# Fitting a minibinder to the helices of a YCII-related domain

How does a small protein hold a helical surface where alanine, proline and aromatic rings lie among polar and charged side chains? It must cover the nonpolar patches while leaving the polar groups with partners or water. Our target is a YCII-related domain-containing protein from Pseudomonadota, and the binder has 86 residues.

Target sequence: MRWVAIFEPMPQMHAIREQFEPAHLAYLRANQKEILLAGGLRENESAPFGGGLWVLAEMSKARAVELVEQDPYFIHSKRGYKLLQWGKALQEISVTL

Starting binder: MLSKKEIEELKEFAKEKYPDYEVSDPDVYEIKLPDGEEGYLLVFFLKDKGSKSEGYDRMLFVQVRKENLEIVEEPTAKLSKNYKKR

In silico complex, binder last:
Amino acid sequence: MRWVAIFEPMPQMHAIREQFEPAHLAYLRANQKEILLAGGLRENESAPFGGGLWVLAEMSKARAVELVEQDPYFIHSKRGYKLLQWGKALQEISVTL
Amino acid sequence: MLSKKEIEELKEFAKEKYPDYEVSDPDVYEIKLPDGEEGYLLVFFLKDKGSKSEGYDRMLFVQVRKENLEIVEEPTAKLSKNYKKR
Repeated sequence: MRWVAIFEPMPQMHAIREQFEPAHLAYLRANQKEILLAGGLRENESAPFGGGLWVLAEMSKARAVELVEQDPYFIHSKRGYKLLQWGKALQEISVTL
Repeated sequence: MLSKKEIEELKEFAKEKYPDYEVSDPDVYEIKLPDGEEGYLLVFFLKDKGSKSEGYDRMLFVQVRKENLEIVEEPTAKLSKNYKKR
């Protein structure tokens, strides 16, 4: 079963992103077989990207937690997150983003 | 900009700290450190010398001050299986 990580918005995240984005992107790139999709979330076009959303491959919950918590953004923010199982509704459809 | 000698010295630091691992050449980035000072991020990939797997096992993120190359932090992360650096 795949997992979704939903990262809680945090006002300090803009500063964290400015300082650690290179490390974060390197981390995402190196783990792209397990972190299938990753992106920031914001309320609207006028708001900063304070939150985040990952879709993870099939793995144990322990590995999913490990992936979230070894992310440079998590290490330097300790932002809250939810880790939920995710079911793909249309199994036959592939999407490239 | 880090010189080739400075990069090799930091790679030797990584080898000394992780003697059971083969250490890659790093990817290097310019960053701002948490205190606002200028720094570098070096991303090394580590392969357990005892592993029969062909890929890397861990990432190592070394952050140093640009001014004096003082190591600020050096977290590691376990990689997805069979990661091969391109």

Every structure and change in binding here is a model's assessment of the interface, not a measurement. Each design makes replacements in the binder and is compared with the running best, initially the starting sequence.

## The sheet and its neighbouring loop

What happens when design 1 combines p.Leu33Val and p.Phe45Leu?

Prediction: It falls far behind, with no reliable placement on the target. In the starting binder, Leu33 on strand 2 grazes target Gln19, and Phe45 on strand 3 rests against target Ala30. Both side chains shrink, possibly loosening the fit, but their effects cannot be separated.

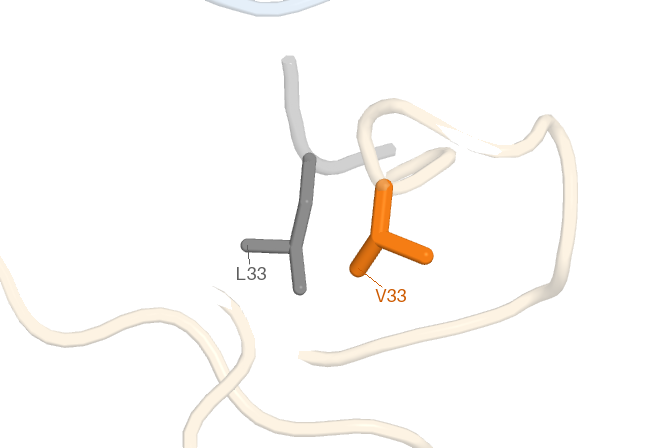
The p.Leu33Val site has no target residue near enough to draw; close-ups show old side chains gray, new ones orange and target residues blue. These views use one predicted model apiece and draw its polar contacts as dashes; the text goes by what most predictions agree on, which may be fewer bonds.

How does design 2 fare with p.Lys81Pro?

Prediction: Binding is greatly impaired, and the model cannot settle on a complex. The original loop lysine has no consistent target contact, so lost contacts offer no explanation. Proline restricts the backbone, which may matter in this setting.

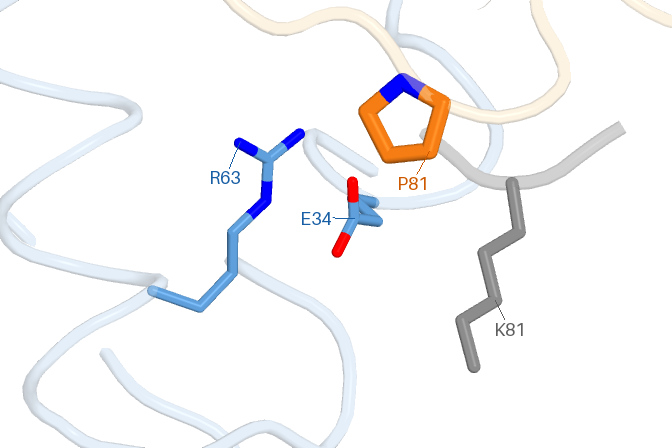
The p.Lys81Pro variant, laid onto the earlier pose, with target Glu34 and Arg63.

What does reversing a charge, p.Lys78Glu, do in design 3?

Prediction: It comes out far behind, again without a dependable pose. Lys78 on strand 5 lies against target Glu66, and its backbone hydrogen-bonds to target Arg63 and Gln70. A glutamate here would plausibly be repelled by Glu66.

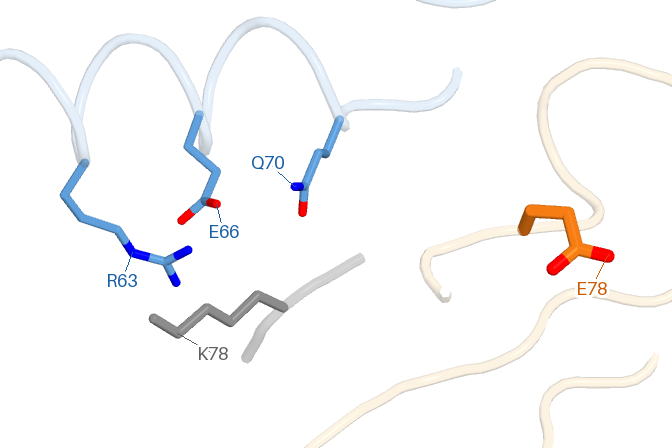
The p.Lys78Glu variant, laid onto the earlier pose, with target Arg63, Glu66 and Gln70.

## The face of the sheet

Where do p.Ile31Val, p.Glu54Asp, p.Gln63Thr and p.Pro75His together leave design 4?

Prediction: It comes out ahead and becomes the running best. On strand 5, Pro75 only brushes target Ile75, whereas the histidine ring lies against both Ile75 and Pro72. Binder Val31 keeps the contact with target Pro22, Thr63 gives up the one with target Phe20, and loop position 54 stays uninvolved. The histidine is a tempting explanation, but this design cannot single it out.

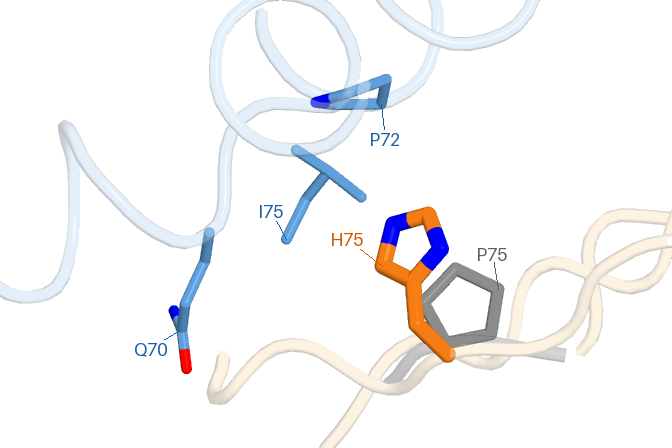
The p.Pro75His replacement with target Gln70, Pro72 and Ile75.

What follows from pairing p.Phe45Leu with p.Leu79Phe in design 5?

Prediction: The pair impairs binding. Leu45 no longer reaches target Ala30, while the loop's Phe79 keeps that contact and adds target Asn31. Binder Lys78 gains a salt bridge to target Glu66, but neighbouring Ser80 loses its hydrogen bonds to target Asn31 and Glu34. Those losses may outweigh the gains.

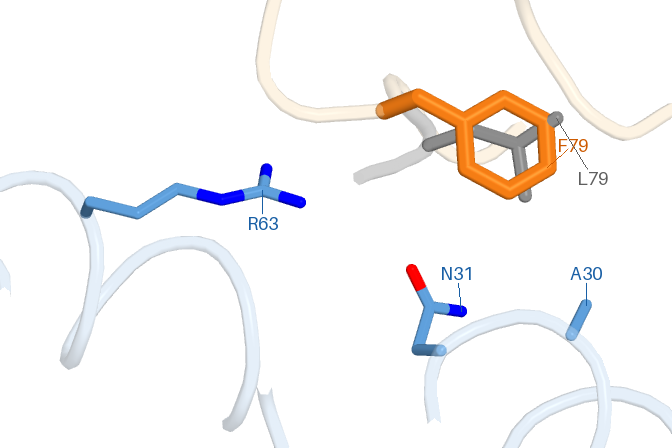
The p.Leu79Phe replacement with target Ala30, Asn31 and Arg63.

And if design 6 joins p.Leu79Phe to p.Met59Ser?

Prediction: This one trails by a wide margin, and its placement is uncertain. Met59 on strand 4 normally spans target Ala26, Tyr27 and Ala30, and Leu79 also covers Ala30. A short, polar serine probably leaves that nonpolar patch exposed, though the phenylalanine may share responsibility.

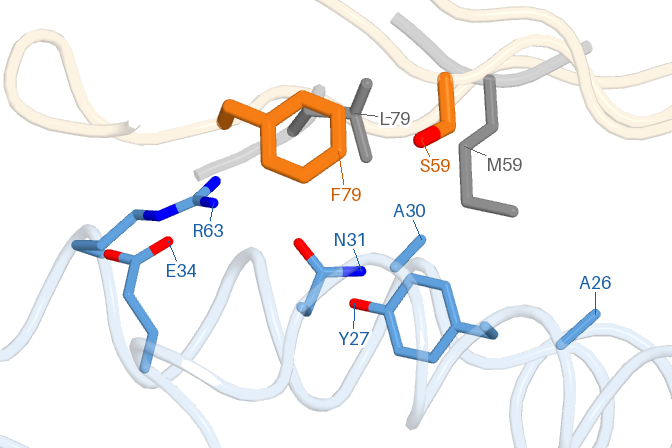
The p.Met59Ser and p.Leu79Phe replacements with target Ala26, Tyr27, Ala30 and Asn31.

## The edge strands and the aromatic centre

What do p.Pro34Leu and p.Glu73Ala bring to design 7?

Prediction: Binding improves greatly, making this the running best. Pro34, in the loop after strand 2, touches only target Gln19. Leucine reaches target Ala15 and Ile16, and its backbone hydrogen-bonds to Gln19; unlike proline, it has an amide hydrogen to offer. On strand 5, Ala73 meets target Phe20 where the glutamate met His76.

Binder Val31 and Leu33 also settle against Gln19, and His75 hydrogen-bonds to the backbone of target Gln70. Both replacements put nonpolar side chains on nonpolar surface, so either could contribute.

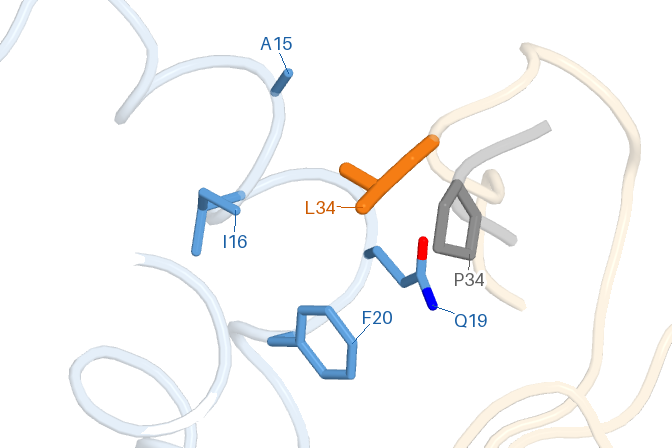
The p.Pro34Leu replacement with target Ala15, Ile16, Gln19 and Phe20.

How does design 8 respond to the larger side chains of p.Phe61Trp and p.Ala77Leu?

Prediction: Binding is essentially unchanged, and the running best stands. On strand 4, Phe61 covers target Ala23, Tyr27 and Pro72. Tryptophan trades Tyr27 for Phe20 and Ile75 and hydrogen-bonds to His76, while Leu77 keeps alanine's partners, target Tyr27 and Gln70. Among other shifts, binder Met59 leaves target Ala30 and Ala73 leaves Phe20, so gains and losses may cancel.

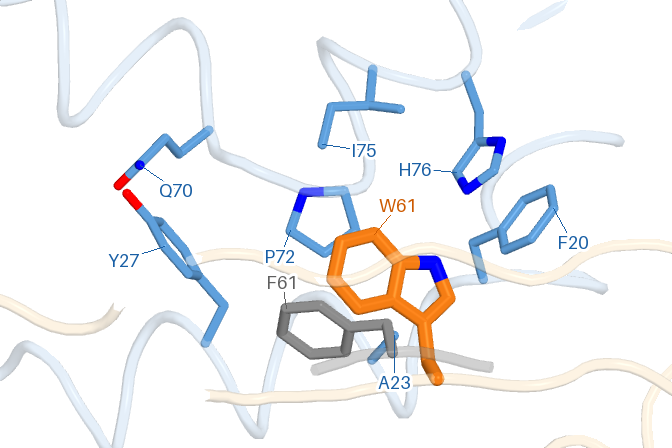
The p.Phe61Trp replacement with target Phe20, Ala23, Tyr27, Pro72, Ile75 and His76.

What becomes of design 9, carrying p.Lys32Arg and p.Leu79Phe?

Prediction: It lands far behind. On strand 2, Arg32 keeps lysine's contact with target Glu18 and its backbone bond to Gln19, and adds a backbone bond to Glu18. Phe79 still covers target Ala30, and binder Lys78 gains a salt bridge to target Glu66. These contacts do not explain the drop. Phe79 recurs in losing designs, which makes it suspect, but it never appears alone.

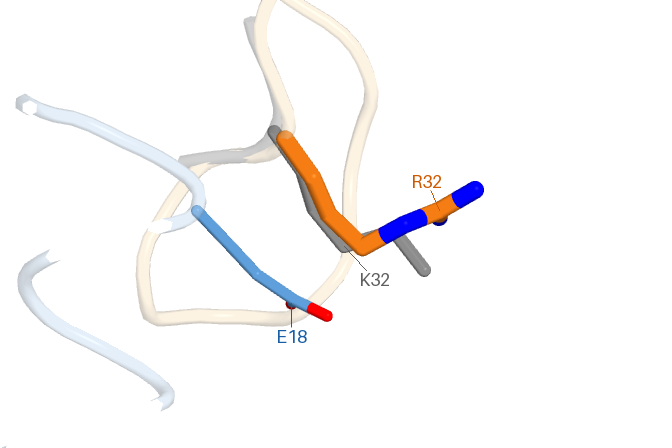
The p.Lys32Arg replacement with target Glu18.

What is the effect of p.Leu33Thr alone, in design 10?

Prediction: It improves binding and is carried into the running best. Threonine touches target Gln19 as leucine does, but its neighbours adjust. Binder Lys32 adds a backbone bond to target Glu18, Leu34 reaches target Phe20, and Leu41 shifts from target Pro22 to Phe20. A small polar side chain may seat this edge better. Branching alone is a doubtful explanation, since valine here belongs to a losing pair in design 1.

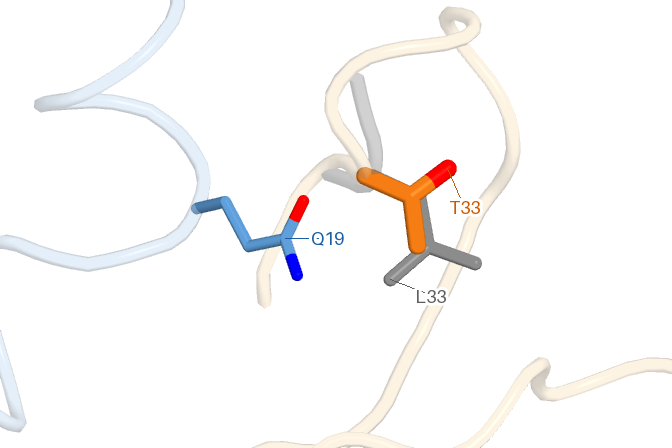
The p.Leu33Thr replacement with target Gln19.

## Helix 1 and the end of strand 5

Does the added hydroxyl of p.Phe13Tyr matter in design 11?

Prediction: The design comes out level and is not kept. Neither ring, on the binder's first helix, makes a lasting target contact, which fits the lack of effect.

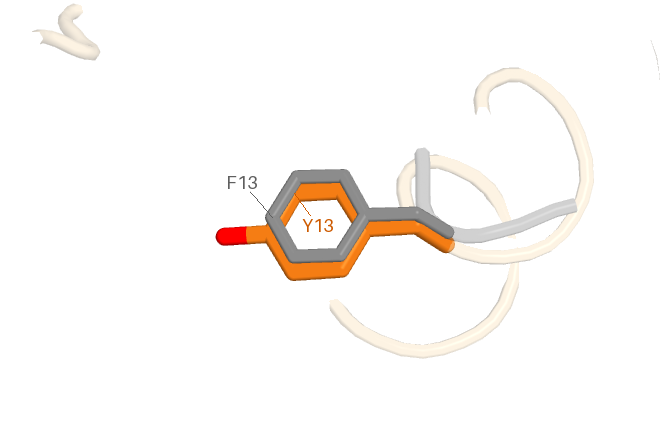
The p.Phe13Tyr site, with no target residue close enough to draw.

How do p.Ala77Gly and p.Lys78Arg play out in design 12?

Prediction: They impair binding. Without alanine's methyl group, position 77 loses target Tyr27 and only skims Gln70. Arg78 retains the backbone bonds and forms a salt bridge with target Glu66, but also presses against the positive target Arg63. Lost packing, a more flexible strand or charge repulsion could each be responsible.

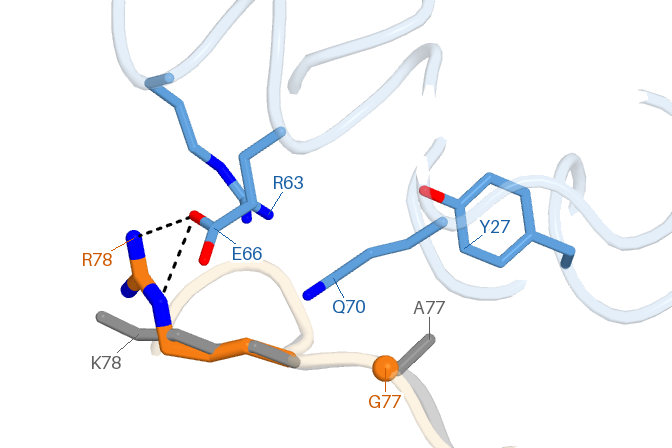
The p.Ala77Gly and p.Lys78Arg replacements with target Tyr27, Arg63, Glu66 and Gln70.

What happens when design 13 combines p.Phe13Tyr and p.Lys81Pro?

Prediction: It moves ahead, and both replacements enter the running best. Tyr13 stays clear of the target, Pro81 lightly touches target Glu34 where lysine has no regular partner, and binder Leu41 returns from target Phe20 to Pro22. Since tyrosine alone is neutral, the gain points to proline or the combination. Yet the same proline is very costly in design 2, so its effect apparently depends on the surrounding sequence.

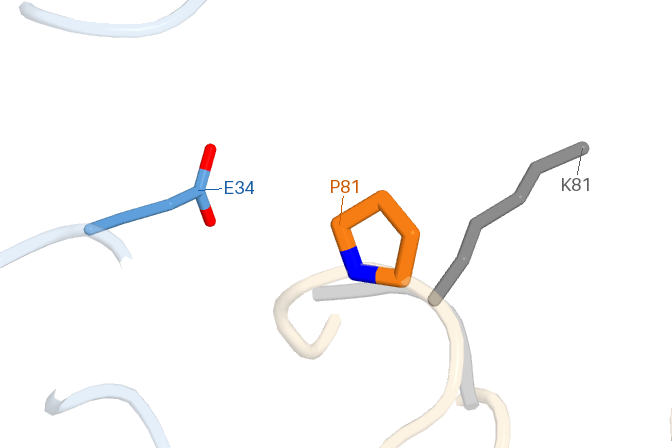
The p.Lys81Pro replacement with target Glu34.

## Side chains along strands 2 and 5

What does restoring isoleucine, p.Val31Ile, do in design 14?

Prediction: Binding is sharply impaired. Isoleucine touches target Gln19 and Pro22 just as valine does, but binder Lys32 no longer packs against target Glu18. The extra carbon may nudge strand 2 out of place, although the contact change is small for such a drop.

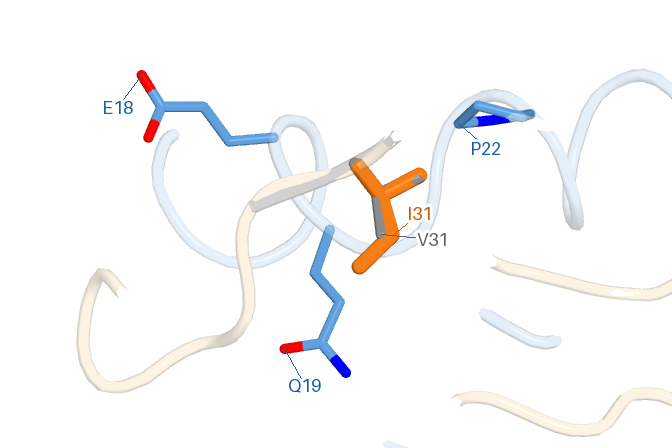
The p.Val31Ile replacement with target Glu18, Gln19 and Pro22.

And going smaller in design 15, with p.Val31Ala and p.Val72Thr?

Prediction: This also finishes far behind. Ala31 scarcely reaches target Gln19 and Pro22, and Thr72 loses valine's faint touch on Gln19. Despite new contacts elsewhere, binder Lys32 loses its backbone bonds to target Glu18 and Gln19, and Leu34 leaves target Ala15. Alanine may be too short to support this edge, though Thr72 could contribute.

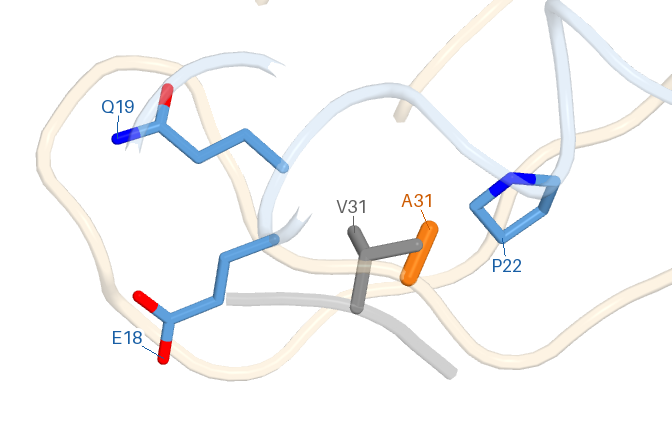
The p.Val31Ala replacement with target Glu18, Gln19 and Pro22.

How does p.His75Val affect design 16?

Prediction: It greatly impairs binding. Valine keeps target Ile75 and picks up His76, but loses Pro72 and the hydrogen bond to the backbone of Gln70. This spot seems to favor a ring that can both pack and hydrogen-bond.

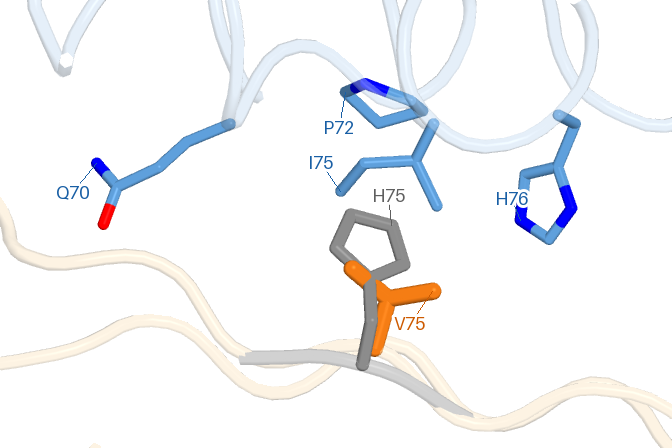
The p.His75Val replacement with target Gln70, Pro72, Ile75 and His76.

What comes of removing a charge with p.Lys32Gln in design 17?

Prediction: The design comes out behind. Both backbone bonds to target Glu18 and Gln19 survive, but the packing against Glu18 goes. Lysine's length and positive charge probably suit that glutamate, although arginine's showing in design 9, alongside Phe79, leaves open whether they suffice.

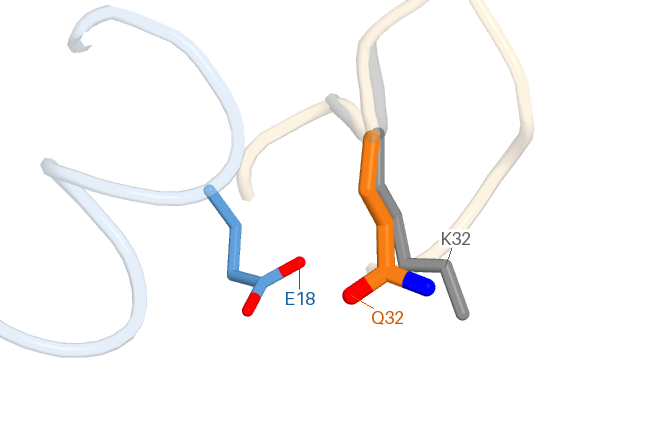
The p.Lys32Gln replacement with target Glu18.

## The whole interface

Design 13 is the overall best, far ahead of the start in the prediction and with a confidently modelled interface. It carries p.Phe13Tyr, p.Ile31Val, p.Leu33Thr, p.Pro34Leu, p.Glu54Asp, p.Gln63Thr, p.Glu73Ala, p.Pro75His and p.Lys81Pro.

Final binder: MLSKKEIEELKEYAKEKYPDYEVSDPDVYEVKTLDGEEGYLLVFFLKDKGSKSDGYDRMLFVTVRKENLEIVAEHTAKLSPNYKKR

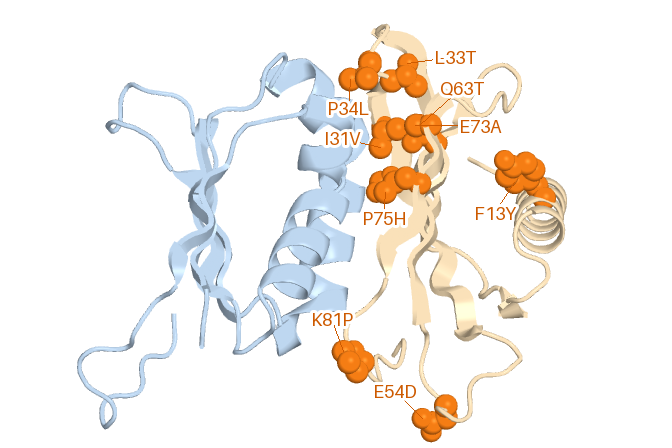
The final complex, with the target pale blue, the binder pale orange and side chains differing from the start as orange spheres.

So what does this target want? The predictions favor a nonpolar sheet face, with binder Tyr29, Leu41, Val43, Phe45, Met59 and Phe61 covering the target helix from Pro22 to Ala30. Along strand 2, they favor valine's size at 31, lysine at 32 beside target Glu18, a small polar threonine at 33, and a nonpolar leucine at 34 reaching target Ala15, Ile16 and Phe20.

Along strand 5, they favor small Ala73 against target Phe20, a packing and hydrogen-bonding histidine at 75, a nonpolar side chain at 77 and lysine at 78. In the following loop, Leu79 covers target Ala30 and Ser80 hydrogen-bonds to target Asn31 and Glu34, while Pro81 is favored only in the later sequence context.

The predictions argue against resizing position 31, valine at 75, glutamine at 32 and a negative charge at 78. From combined replacements only, they also discourage phenylalanine at 79 and trimming the side chains at 45, 59 or 77.